# Editing a Helical Minibinder Against a Pseudomonas SMI1/KNR4 Family Protein

The starting design was a 93-residue minibinder that rested its second and third helices against the target, an SMI1/KNR4 family protein from Pseudomonas. All structures and binding changes described here were computed, not measured in a laboratory.

Target sequence: MQLPDAYVQMLNSADGFSLQNGVILYSSSELVERNKTLEVDKYASAYLAIGDDSGGRSIMLPLAGKGVYLVDQGSMDSDEFKRIGMSLTDWITDGCVI

Starting design: SLYEVVESLIEQAEELIEEAEELVEESGDEEIARVLRKLKRNLRMLELAKDALEEAEENGADERERRRARQDVETFAVQVQRLIVELEEAMSN

Modelled complex:
């Protein structure tokens, strides 16, 4: 699986971090386990779960294209994704707002 | 305890699911069917999270791993609680 360039750059700059608003971005060592546990390849195979809000919602990054999305972890249905950023870079620059 | 709360929640969800499945079969109500599918998925995730927490505690996993497993259980328990309420509301309307 080829990861988006912006995401690889983020991991190289900071491999996992958390914010005071509850946002957690997974480290590269956690990424595979988190996506396996959440069954992302079964329910939302065009996306990667890159973090969560500490409240049961996953932060989803498309493997191709733009956007950052939020979804209830139990739903994991792209019809229910809510866009929270125009791109990963913009979303991080804006302070990882959810 | 967390295990007692989770086991009670699983039993509650299983009873509601059985009732909702009968109602969907009788009525074909799409709203009930949609919420029912979400509850069933979250219940499965909660059961898997509970098993993972039991494994982590039994095997003496480190503190980070145990904290993550506990967080997963809490996350899915909250989701199941919310969906039980939502399903009950859908079944009442």
């Amino acid at each position: 699986m080829q990861l988006p360039d912006a995401y690889v750059q983020m991991l190289n700059s900071a491999d996992g971090f958390s914010l005071q608003n509850g946002v957690i971005l997974y480290s590269s060592s956690e990424l595979v386990e988190r996506n396996k546990t959440l069954e992302v390849d079964k329910y939302a195979s065009a996306y990667l779960a890159i973090g969560d809000d500490s409240g049961g919602r996953s932060i989803m990054l498309p493997l191709a294209g733009k956007g950052v999305y939020l979804v209830d972890q139990g739903s994991m249905d792209s019809d229910e994704f809510k866009r929270i950023g125009m791109s990963l870079t913009d979303w991080i620059t804006d302070g990882c707002v959810i | 305890s967390l295990y007692e709360v989770v086991e009670s929640l699983i039993e509650q969800a299983e009873e509601l699911i059985e009732e909702a499945e009968e109602l969907v079969e009788e009525s074909g109500d799409e709203e009930i069917a949609r919420v029912l599918r979400k509850l069933k998925r979250n219940l499965r995730m909660l059961e898997l999270a509970k098993d993972a927490l039991e494994e982590a505690e039994e095997n003496g996993a480190d503190e980070r791993e145990r904290r993550r497993a506990r967080q997963d259980v809490e996350t899915f328990a909250v989701q199941v609680q919310r969906l039980i309420v939502e399903l009950e509301e859908a079944m009442s309307n």

On binder helix 2, Arg41 hydrogen-bonded to the target backbone at Leu38, Gln73 and Gly74 and packed against target Tyr43. Binder Arg41 and Arg44 both formed salt bridges with target Glu39, while binder Lys38 paired with target Glu80. On helix 3, Arg68, Asp72 and Arg82 paired with the target's Glu30, Arg34 and Asp72, respectively. Binder Thr75 and Gln79 met target Gly56, and binder Phe76 lay against target Gln73.

## 1. Lys38→Leu

With Lys38→Leu, the target was predicted to be held far more tightly than by the starting design. The salt bridge to target Glu80 disappeared, and the leucine only grazed target Gly74 and Ser75. Elsewhere, binder Met45 gained packing against target Leu38, and binder Gln79 a hydrogen bond to target Asp72. A nonpolar side chain beside the loop may have let the binder settle more favorably. The edit was carried forward.

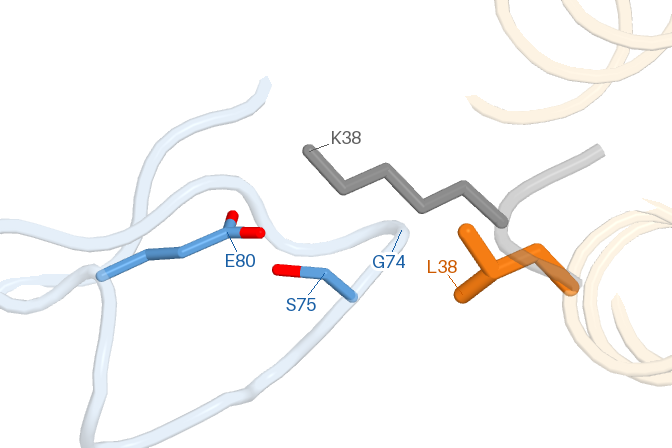
Lys38→Leu beside target Gly74, Ser75 and Glu80, with the old side chain gray, the new one orange and target residues blue. Dashes in these pictures mark polar contacts in a single prediction; a bond that most other predictions lack is treated as absent in the text.

## 2. Arg44→His

According to the prediction, the Arg44→His variant bound worse than the best design so far. Arginine had paired with target Glu39 despite the nearby positive charge of target Lys42. Histidine, shorter and mostly neutral, scarcely reached the glutamate, and binder Arg41 also lost its bridge there. Weaker charge pairing probably explained the decline, and Arg44 stayed.

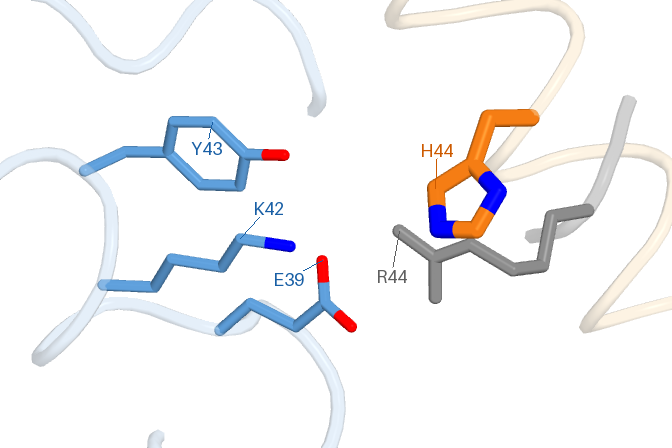
Arg44→His with target Glu39, Lys42 and Tyr43.

## 3. Arg41→Tyr

The Arg41→Tyr variant was computed to associate far less readily than the best design so far. Arginine had combined backbone hydrogen bonds with a salt bridge to target Glu39 and packing on target Tyr43. The variant could not be placed reliably on the target, so the tyrosine's contacts offered no explanation. The edit was dropped.

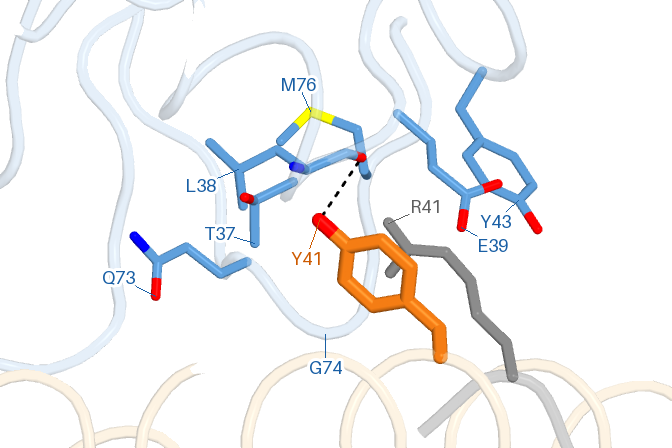
Arg41→Tyr among target Leu38, Glu39, Tyr43, Gln73 and Gly74.

## 4. Leu38→Ala

Adopting Leu38→Ala was expected to loosen the hold on the target. Binder Leu38 had brushed target Gly74 and Ser75, whereas alanine made no lasting contact, although binder Arg44 gained a hydrogen bond to target Tyr43. Leucine's bulk therefore seemed to contribute something beyond removing the original lysine's charge, and it was retained.

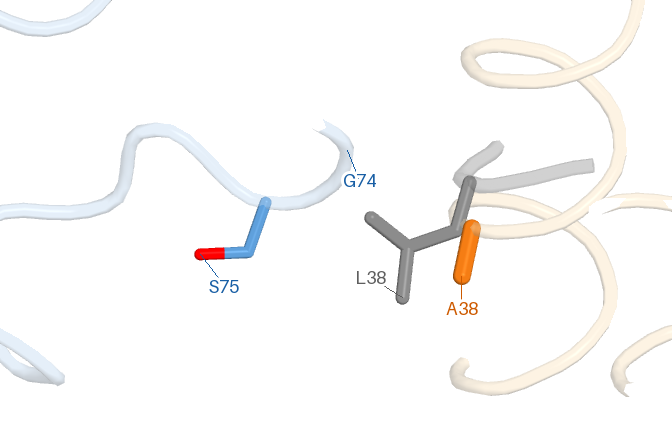
Leu38→Ala near target Gly74 and Ser75.

## 5. Leu48→Lys

The prediction had the Leu48→Lys variant binding better than the best design so far. Leucine at this helix 2 position had not engaged the target consistently, but lysine formed a salt bridge with target Glu39. Binder Arg41 gave up its own bridge to that residue, while binder Arg44 gained a hydrogen bond to target Tyr43 and binder Phe76 packed against target Gln73. A long, positive side chain apparently suited the acidic loop residue. The edit was kept.

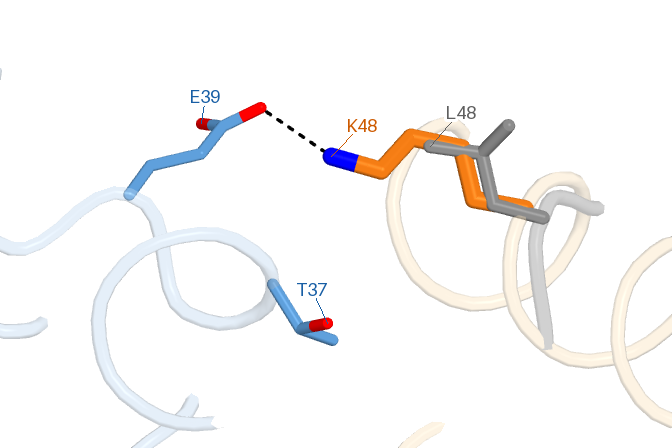
Leu48→Lys with target Thr37 and Glu39.

## 6. Phe76→Leu

Modelled association was far poorer for the Phe76→Leu variant than for the best design so far. The ring on helix 3 had rested on target Gln73, and leucine found no stable partner. Binder Met45 also lost its packing on target Glu39, and binder Gln79 its hydrogen bond to target Asp72. Since both side chains are hydrophobic, the ring's reach or flat shape probably mattered. Phe76 remained.

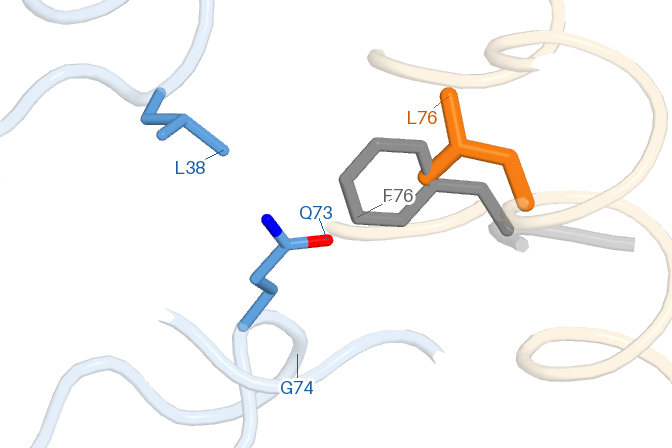
Phe76→Leu beside target Leu38, Gln73 and Gly74.

## 7. Arg68→Gly/Arg82→Glu

With Arg68→Gly/Arg82→Glu, the predicted grip on the target weakened. Binder Arg68 had paired with target Glu30 and packed against target Arg34, and binder Arg82 had paired with target Asp72. Neither replacement maintained a contact, and binder Gln79 lost its hydrogen bond to target Asp72. Glycine can destabilize a helix and glutamate could repel the aspartate, but their effects could not be separated. Both edits were discarded.

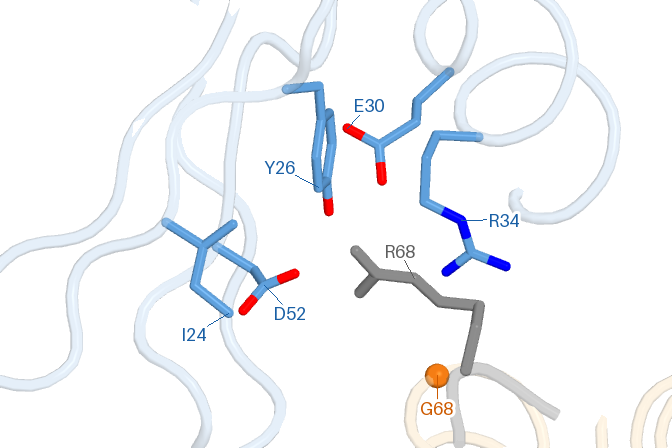
Arg68→Gly with target Tyr26, Glu30, Arg34 and Asp52.

## 8. Arg41→Asn

By computation, the Arg41→Asn variant bound worse than the best design so far. Asparagine hydrogen-bonded to target Tyr43 and the backbone of target Gly74, but lacked arginine's bonds to the target backbone at Leu38 and Gln73. It was presumably too short to span the site, and was not adopted.

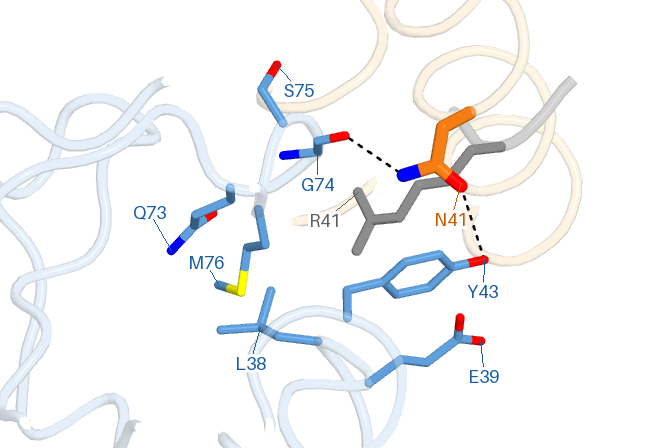
Arg41→Asn among target Leu38, Tyr43, Gln73 and Gly74.

## 9. Arg82→His

The Arg82→His variant was predicted to associate about as readily as the best design so far. The salt bridge from helix 3 to target Asp72 vanished, and histidine put nothing in its place. That bridge thus appeared to contribute little, suggesting that its loss alone had not caused the decline in variant 7. The design kept Arg82.

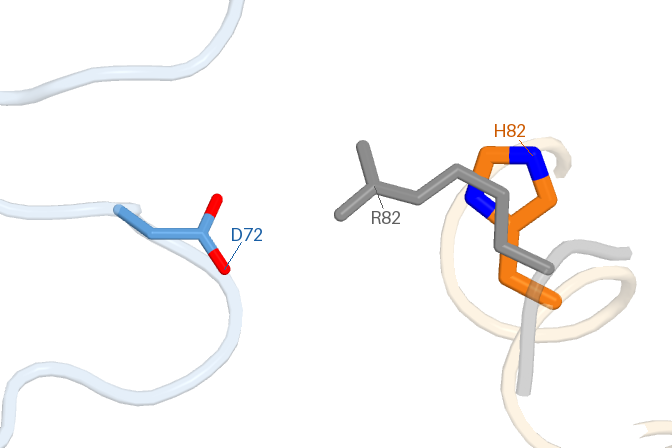
Arg82→His near target Asp72.

## 10. Arg41→Met

After Arg41→Met, the target was expected to be held far more weakly. Methionine preserved the packing against target Tyr43 but made none of arginine's backbone hydrogen bonds, and binder Leu38 no longer packed against target Ser75. Length without hydrogen-bond donors seemed insufficient here, and the edit was set aside.

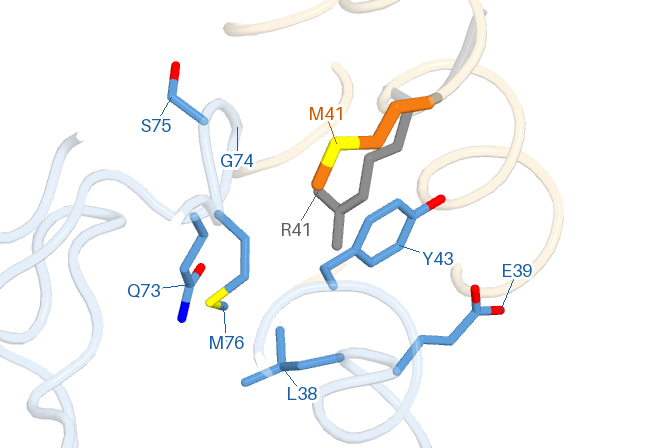
Arg41→Met with target Tyr43, Gln73, Gly74 and Ser75.

## 11. Arg41→Glu

According to the prediction, the Arg41→Glu variant bound far worse than the best design so far. Glutamate packed against target Tyr43 and hydrogen-bonded to it, yet the bonds to the target backbone were gone. A carboxylate cannot donate hydrogen bonds to backbone carbonyls, and its closeness to target Glu39 probably added repulsion. Arg41 stayed.

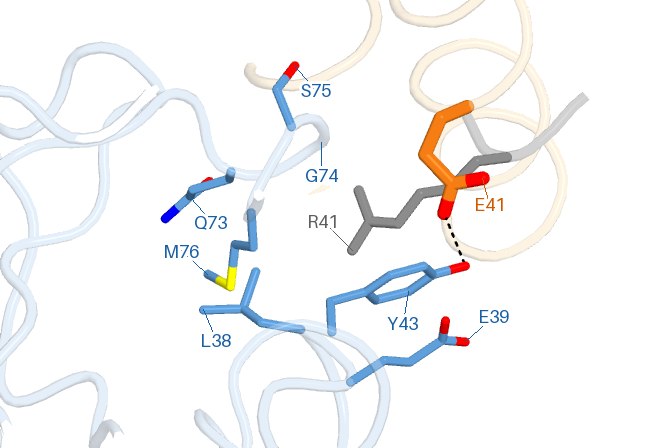
Arg41→Glu beside target Leu38, Glu39, Tyr43 and Gly74.

## 12. Arg41→Ser/Arg64→Gln

The Arg41→Ser/Arg64→Gln variant was modelled as associating less readily than the best design so far. Of arginine's contacts at position 41, serine kept only the hydrogen bond to the backbone of target Gly74. On helix 3, Gln64 lost the salt bridge that Arg64 had made with target Glu30. Either loss might have outweighed a new hydrogen bond between binder Asn42 and target Ser75. Neither edit was kept.

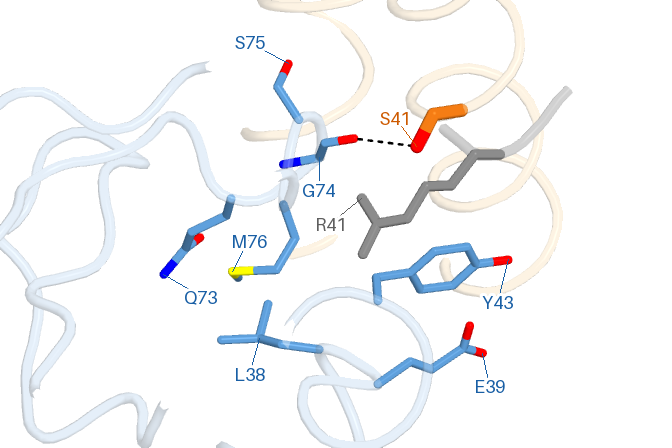
Arg41→Ser among target Leu38, Gln73, Gly74 and Ser75.

## 13. Thr75→Ile

Adopting Thr75→Ile was predicted to tighten the hold on the target. Threonine on helix 3 had only skimmed target Gly56 and Gln73, whereas isoleucine packed against Gly56. Glycine leaves a loop's backbone accessible, and the larger nonpolar side chain plausibly covered that surface better. The edit joined Leu38 and Lys48 in the design.

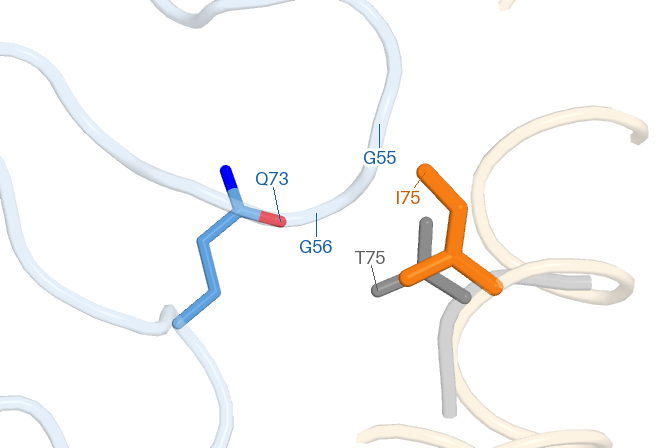
Thr75→Ile with target Gly55, Gly56 and Gln73.

## 14. Arg41→Tyr

On the updated design, the Arg41→Tyr variant was computed to bind worse than the best design so far. This time the tyrosine could be placed: it packed against target Tyr43 and Met76 and hydrogen-bonded to the backbone of target Leu38. The added packing apparently did not repay the loss of arginine's bonds to target Gln73 and Gly74, and the edit was dropped.

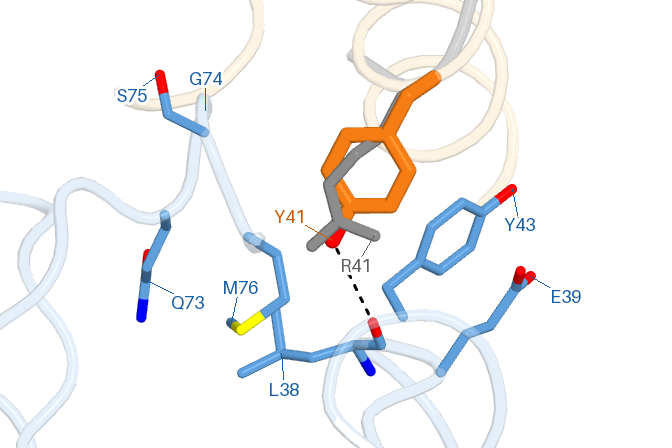
Arg41→Tyr beside target Leu38, Tyr43, Gly74 and Met76.

## 15. Met45→Ile/Arg68→Gln

The Met45→Ile/Arg68→Gln variant was predicted to associate more readily than the best design so far. On helix 2, Met45 had packed against target Leu38 and Glu39, while isoleucine only lightly met target Thr37 and Leu38. Binder Gln68 gave up the salt bridge to target Glu30 but still lay against target Arg34, now without a like charge beside it.

Nearby, binder Arg64 gained packing on target Glu30 and a hydrogen bond to the backbone of target Leu25. Binder Arg41 recovered its bridge to target Glu39, while binder Lys48 lost both its bridge there and a hydrogen bond to the backbone of target Thr37. Relief of repulsion may have helped, but neither edit was tested alone. Both were carried forward.

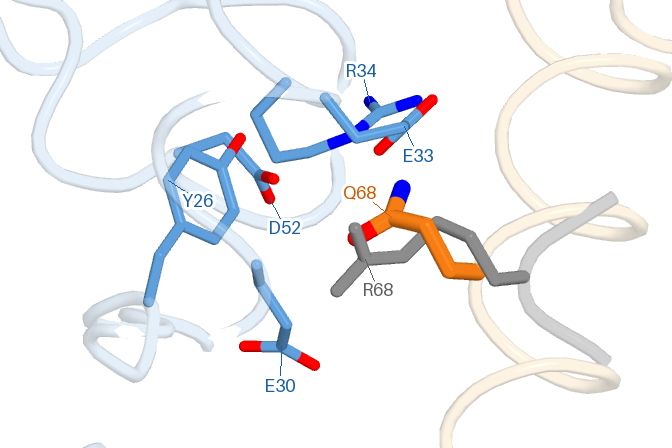
Arg68→Gln with target Tyr26, Glu30, Glu33 and Arg34.

## 16. Ser27→Thr

With Ser27→Thr, the target was expected to be held about equally tightly. The position lay on binder helix 1, where neither side chain engaged the target, which probably explained the lack of effect. The edit was not retained.

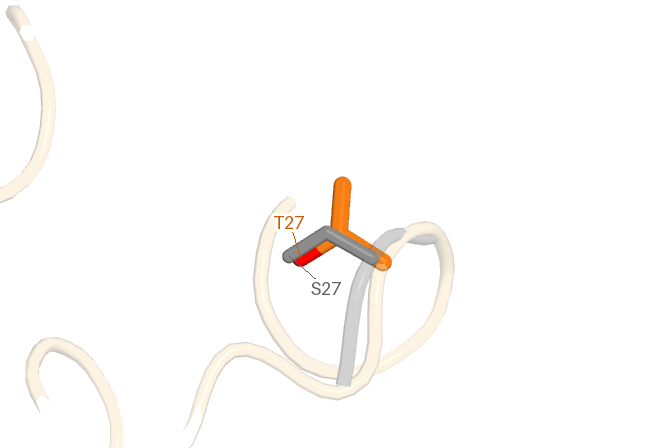
Ser27→Thr, with no target residue close enough to be drawn.

## What the target wants from a binder

The best design overall was variant 15, which carried Lys38→Leu/Met45→Ile/Leu48→Lys/Arg68→Gln/Thr75→Ile. Its interface was modelled with confidence, and it was predicted to bind far better than the starting design.

Final design: SLYEVVESLIEQAEELIEEAEELVEESGDEEIARVLRLLKRNLRILEKAKDALEEAEENGADERERRQARQDVEIFAVQVQRLIVELEEAMSN

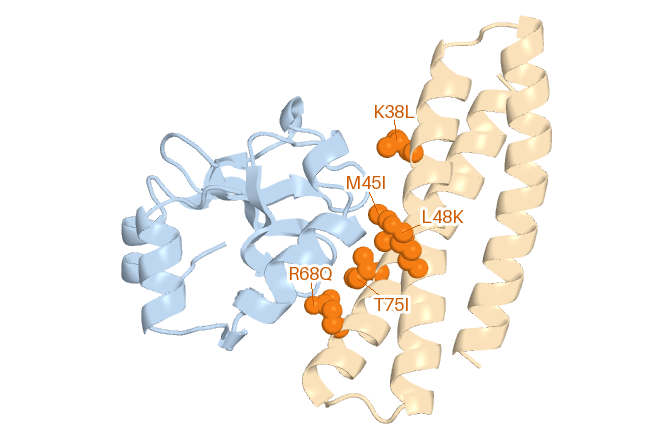
The final complex, with the target pale blue, the binder pale orange and side chains that differ from the start as orange spheres.

On binder helix 2, the predictions favored arginine at position 41, where it linked the target backbone at Leu38, Gln73 and Gly74. Every replacement lowered predicted binding, though less severely when some backbone hydrogen bonding survived. They also favored leucine over lysine or alanine at position 38, and positive side chains at 44 and 48 near target Glu39, although the Lys48 bridge did not persist in the final design.

On helix 3, they favored an aromatic phenylalanine at 76 against target Leu38 and Gln73, and a nonpolar isoleucine at 75 over target Gly55 and Gly56. Neutral Gln68 beside target Arg34 was favored in combination with binder Ile45. Binder Arg64, Gln71, Asp72 and Gln79 supplied polar contacts whose separate worth was untested, while the Arg82 salt bridge appeared dispensable. The changes most clearly disfavored were removing the hydrogen-bond donors at binder position 41, placing a negative charge there, and trading the ring at position 76 for leucine.